Designing a minibinder against the endonuclease RuvC

The surface that the binder covers on RuvC is an exposed strand edge, a neighboring helix bearing arginines and a tyrosine, and the loops around them. The target, from Bacteria division WOR-3, is a crossover junction endodeoxyribonuclease, a type of enzyme that cuts four-way DNA junctions.

Target sequence: MPTSISRTRCSKSSARPEPEPIQGRILGIDPGLSATGFGIIDPDGVIVAQGVITTSPQDTIATRLLVLNQTISRIIHRYQPVCCAIETLFFKGGGARSVILSAQSRGAILTALAKNRIPVYELTPATIKLAVTGSGRASKSQLNYMIRKLLRTNGRLPEHAADALAVAWCLKSRLGR

Starting binder, 70 residues: MKYYLEVNGDRIVFKRTKRAERLFKKFEAAGASAVVLFFDYESDEEPDDEEDVTEKHRRLLKKYGRKRVA

All structures here are models, and every effect on binding comes from a calculation rather than an experiment.

The binder's third strand runs alongside target residues 48 to 54, pairing backbone to backbone. Its side chains reach toward the target helix, while the binder's first helix lies over target Thr54 and Arg156. Each round mutates the best design so far, the template, and is compared with it.

Round 1. What does Asp40Glu do on the binder's third strand?

Prediction: binding is greatly reduced. Like aspartate, glutamate forms a salt bridge with target Arg78 and both hydrogen-bonds to and rests against Tyr79. Nearby, however, binder Phe38 loses Arg78, binder Tyr41 stops packing on Val48, and binder Glu42 loses its salt bridge to Arg25. Binder Glu45 gains one to Arg78, but the longer side chain seems to unsettle its neighbors. We keep the template.

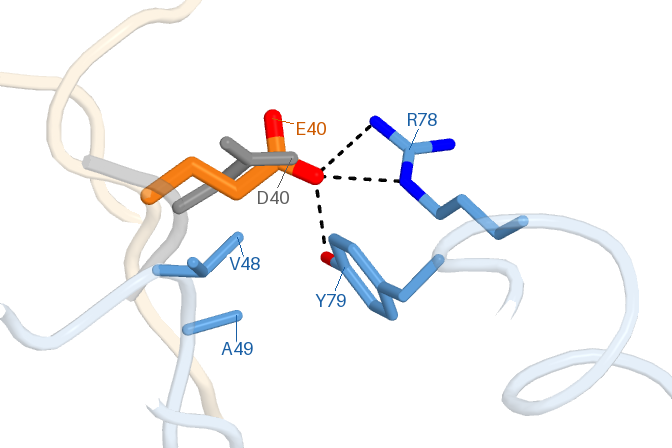
Asp40Glu near target Val48, Ala49, Arg78 and Tyr79, with the old side chain gray, the new one orange and target residues blue. Only one of the repeated predictions is pictured each time, with dashes for its possible hydrogen bonds; some don't hold up in repeat predictions, and the text doesn't count them.

Round 2. How does Val35Ser fare, further back along that strand?

Prediction: it is disfavored by the calculation, and is dropped. The backbone hydrogen bonds to target Thr54 survive, and binder Phe39 even gains contact with Pro158, so the contacts do not explain the loss. Valine's branched side chain suits a strand, and serine may support that shape less well.

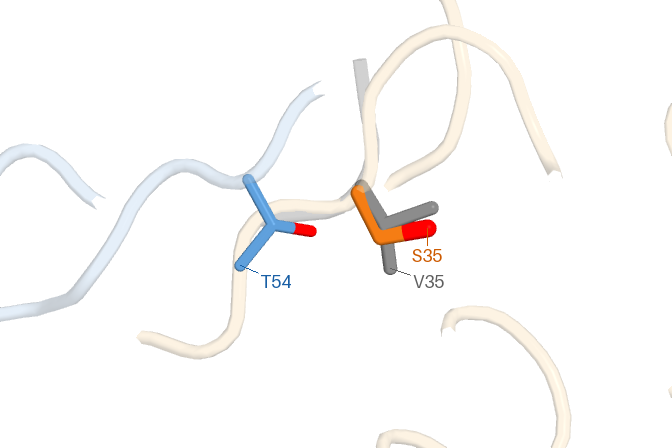
Val35Ser beside target Thr54.

Round 3. What follows from Thr17Lys + Phe39Tyr, in the first helix and third strand?

Prediction: binding is essentially unchanged. Lysine, like threonine, only grazes target Arg156. Tyr39 keeps the backbone pairing and packing with target Gln50 but leaves Arg156, as does binder Glu21, whose salt bridge disappears. Those losses carry no evident net cost, and the template stands.

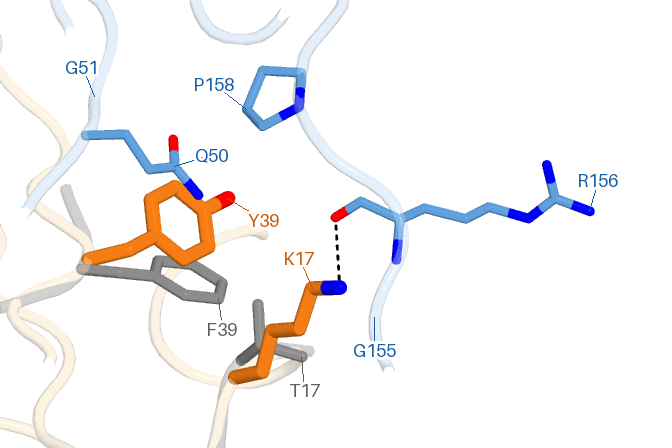
Thr17Lys + Phe39Tyr near target Gln50, Gly51, Gly155, Arg156 and Pro158.

Round 4. What happens with Glu6Asp, on the binder's first strand?

Prediction: binding is improved. Either acid forms a salt bridge with target Arg74, and no other contact changes, so the reason is not evident. Perhaps the shorter side chain presents its charge with less flexibility. Asp6 enters the template.

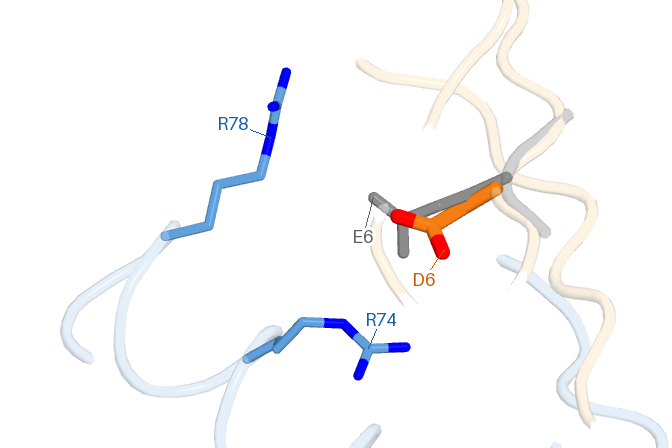
Glu6Asp with target Arg74 and Arg78.

Round 5. What does the calculation make of Val35Asp?

Prediction: it is strongly disfavored. The backbone bonds to target Thr54 again remain. Aspartate is a poor strand former and gains no salt bridge here, which may explain a loss that the contacts do not. Valine stays.

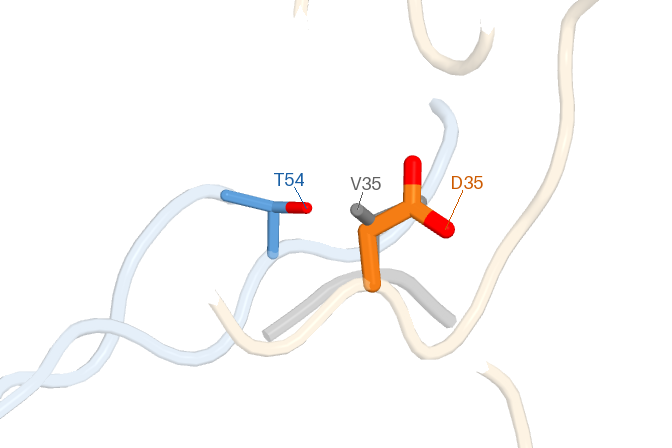
Val35Asp next to target Thr54.

Round 6. And Val35Trp?

Prediction: this mutation is very harmful. Tryptophan packs against target Thr54 and keeps the backbone pairing, but a second hydrogen bond to Thr54 goes, along with the one from binder Gly31 to Ser56. Taken together, the three substitutions suggest that this position suits a compact, nonpolar strand former, and the template retains valine.

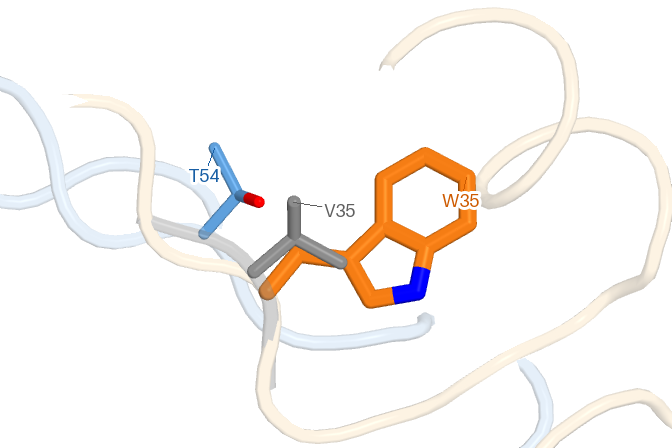
Val35Trp alongside target Thr54.

Round 7. What is the effect of Asp40Gly?

Prediction: binding is sharply reduced. With no side chain, the position loses its salt bridge to target Arg78 and all contact with Tyr79, and merely brushes Val48. Binder Phe38 also loses Arg78, and binder Tyr41 loses contacts with Ala49 and Gln50. Aspartate appears to anchor this end of the strand, and it stays.

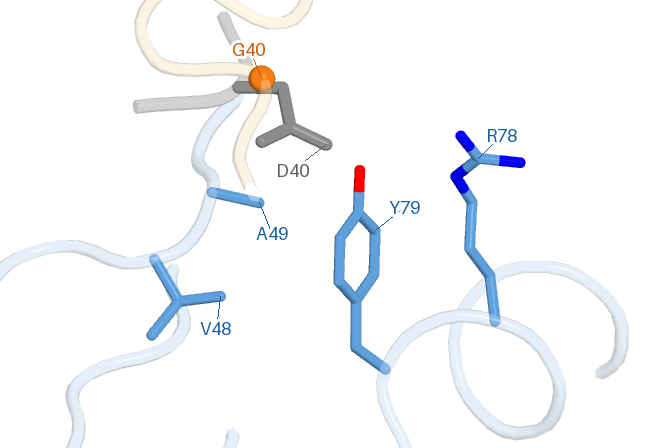
Asp40Gly among target Val48, Ala49, Arg78 and Tyr79.

Round 8. How about Ala32Asp + Ala34Val, where a binder loop enters the third strand?

Prediction: the pair is harmful. Asp32 lightly touches target Thr55 as well as Ser56, and Val34 adds Thr55 to alanine's contact with Val67. The added contacts do not account for the result. An unpartnered charge or branching close to the backbone could be responsible, but we cannot separate the two. Neither is kept.

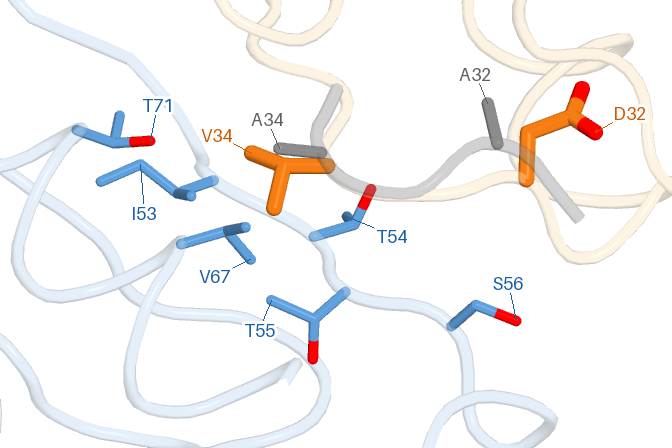
Ala32Asp + Ala34Val near target Ile53, Thr54, Thr55, Ser56, Val67 and Thr71.

Round 9. What comes of Glu28Lys, in the binder's first helix?

Prediction: it is favored by the calculation. Glutamate hardly reaches target Thr54, whereas lysine packs against it. No salt bridge appears, so the benefit plausibly comes from lysine's long hydrocarbon stem covering the threonine. Lys28 joins Asp6 in the template.

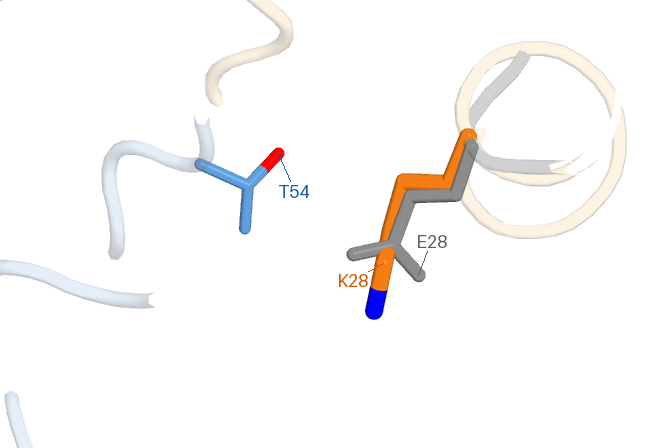
Glu28Lys by target Thr54.

Round 10. Where does Glu21Val + Asp40Ser take us?

Prediction: binding is greatly reduced. Val21 still lies against target Arg156 but cannot pair with its charge. Ser40 keeps the hydrogen bond to Tyr79 while losing the packing there and the salt bridge to Arg78. Binder Tyr41 loses contacts with Gln50, and new ones, from binder Glu42 to Tyr79 and binder Arg66 to Gln58, do not compensate. The earlier rounds make position 40 a likely contributor, though its share is not isolated. Both acids stay.

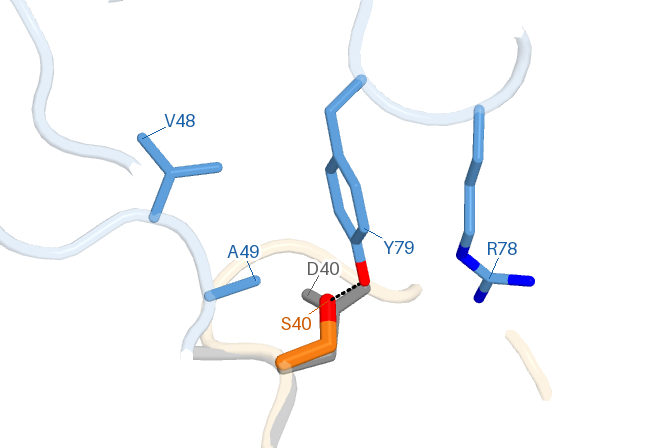
Asp40Ser, one of this round's two mutations, with target Val48, Ala49, Arg78 and Tyr79.

Round 11. What do we get from Phe39Leu + Arg66Met?

Prediction: the combination is harmless, with no clear gain. Leu39 keeps the backbone pairing with target Gln50 but no longer packs on it. In a loop near the binder's C-terminus, Met66 gives up arginine's contact with Gln58 and salt bridge to Asp59, and binder Gly31 loses its bond to Ser56. These contacts may be dispensable, unless the two mutations offset each other. The template is unaltered.

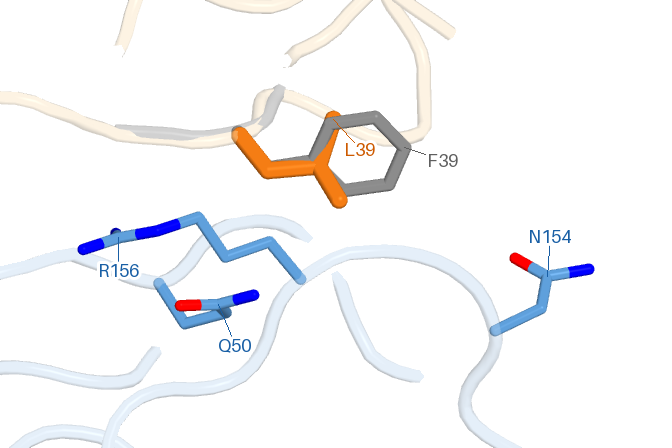
Phe39Leu, one of this round's two mutations, near target Gln50, Asn154 and Arg156.

Round 12. What does Phe39Tyr do by itself?

Prediction: binding is reduced. Tyrosine keeps Gln50 and adds packing on target Arg156 and Pro158, while binder Phe38 shifts from Arg78 to Ile75 and Tyr79. That shift, or the cost of accommodating a hydroxyl, may outweigh the added contacts. The neutral result in round 3 involved a second mutation and an earlier template, so the penalty may depend on context. Phe39 remains.

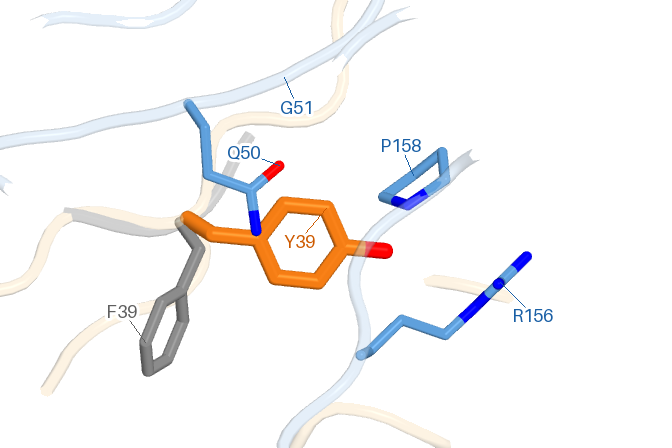
Phe39Tyr with target Gln50, Gly51, Arg156 and Pro158.

Round 13. How is Val36Ile received, in the third strand?

Prediction: binding is about the same. Isoleucine keeps the contact with target Ile53 and extends to Thr71, but binder Ala34 loses Val67. One contact seems to be traded for another, and we continue with valine.

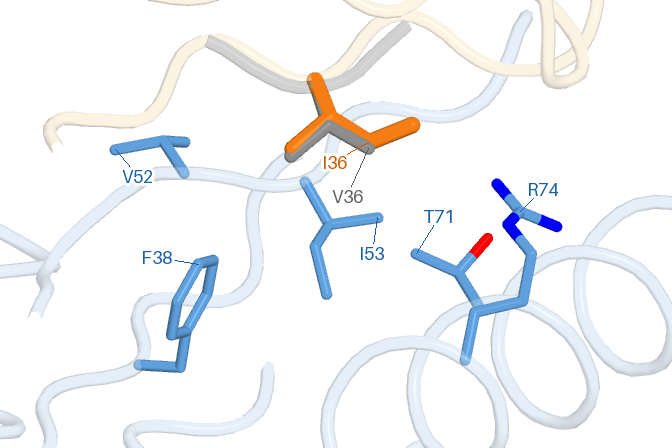
Val36Ile near target Phe38, Val52, Ile53, Thr71 and Arg74.

Round 14. What about Ala32Val + Ala34Leu?

Prediction: the pair is helpful. Val32, like alanine, only skims target Ser56, while Leu34 spans both Val67 and Thr71 on the target helix. Binder Arg66 gains a hydrogen bond to Ser56, and binder Tyr4 loses one to Arg78. Leucine's longer nonpolar reach is a plausible cause, especially as Val34 did not pack on Thr71, but neither mutation is tested alone. Both enter the template.

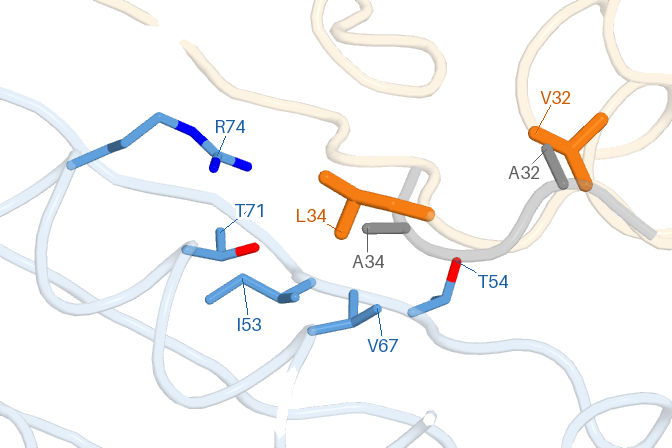
Ala32Val + Ala34Leu with target Ile53, Thr54, Val67, Thr71 and Arg74.

Round 15. What results from Thr17Ala + Phe38Trp?

Prediction: binding is effectively unchanged. Ala17 rests on target Arg156, as threonine does in this template. Binder Trp38 keeps contact with the target's own Phe38 and exchanges Arg78 for Ile75 and Tyr79, hydrogen-bonding to the latter. Binder Leu34 loses Thr71, so gains and losses may cancel. Neither mutation is carried forward.

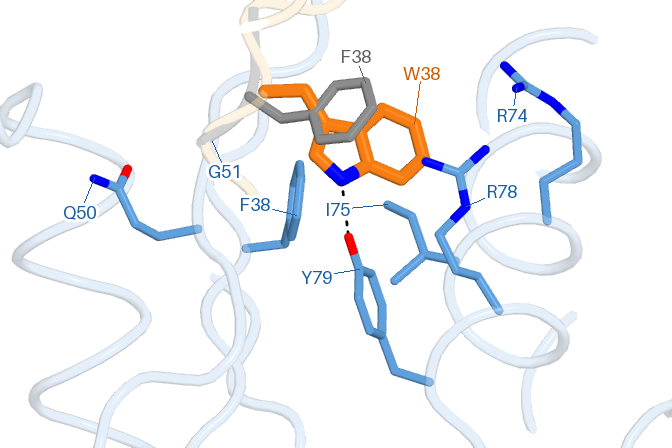
Binder Phe38Trp, one of this round's two mutations, near target Phe38, Gln50, Gly51, Arg74, Ile75, Arg78 and Tyr79.

Round 16. What does Leu37Tyr do in the middle of the third strand?

Prediction: it is strongly disfavored by the calculation. Tyrosine reaches target Pro158, but the position loses its backbone pairing with Val52. Binder Thr17 leaves Arg156, binder Lys28 leaves Thr54, and binder Ser33 loses its backbone bond to Ser56. The large ring probably pushes the paired strands out of place. Leucine stays.

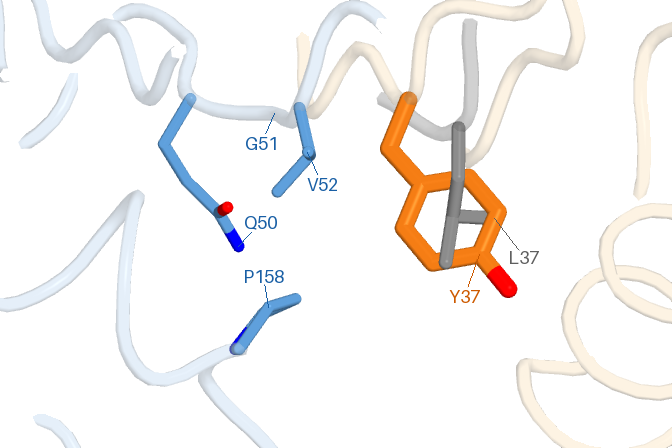
Leu37Tyr near target Gln50, Gly51, Val52 and Pro158.

The best design is the template from round 14, carrying Glu6Asp + Glu28Lys + Ala32Val + Ala34Leu. Its predicted binding is greatly improved over the start, and its interface is modelled with confidence.

Final binder: MKYYLDVNGDRIVFKRTKRAERLFKKFKAAGVSLVVLFFDYESDEEPDDEEDVTEKHRRLLKKYGRKRVA

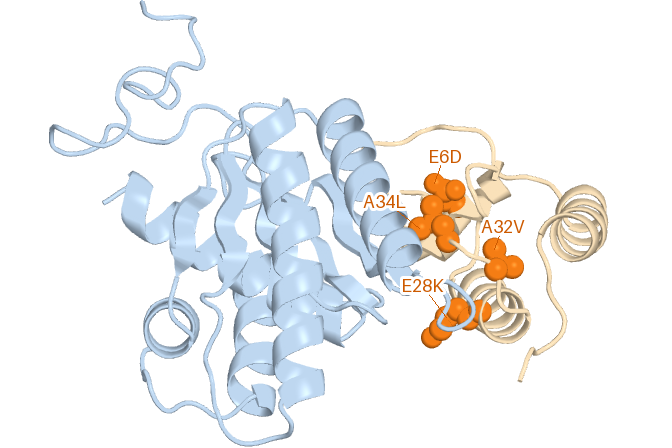
The whole final complex, with the target pale blue, the binder pale orange and the side chains that differ from the start shown as orange spheres.

What, then, does this target want? The predictions favor an unbroken backbone pairing, from binder positions 33, 35, 37, 39 and 41 to target Ser56, Thr54, Val52, Gln50 and Val48. Along it they favor compact valine at 35, leucine at 37 and phenylalanine at 39, with a short acid at 40 to engage target Arg78 and Tyr79.

Toward the target helix, they favor nonpolar side chains: leucine at binder 34, tested together with Val32, valine or isoleucine at 36, and an aromatic ring at 38. Lysine at 28 is favored for covering target Thr54. Aspartate is preferred to glutamate at 6, although its salt bridge to target Arg74 is not among the final model's contacts. Binder positions 17 and 66 appear more tolerant, on the evidence of paired mutations.

The calculations argue against lengthening or removing the acid at 40, placing polar or bulky residues at 35, and putting tyrosine at 37 or, by itself, at 39. Across these models, an extra contact is rarely worth disturbing the ones around it.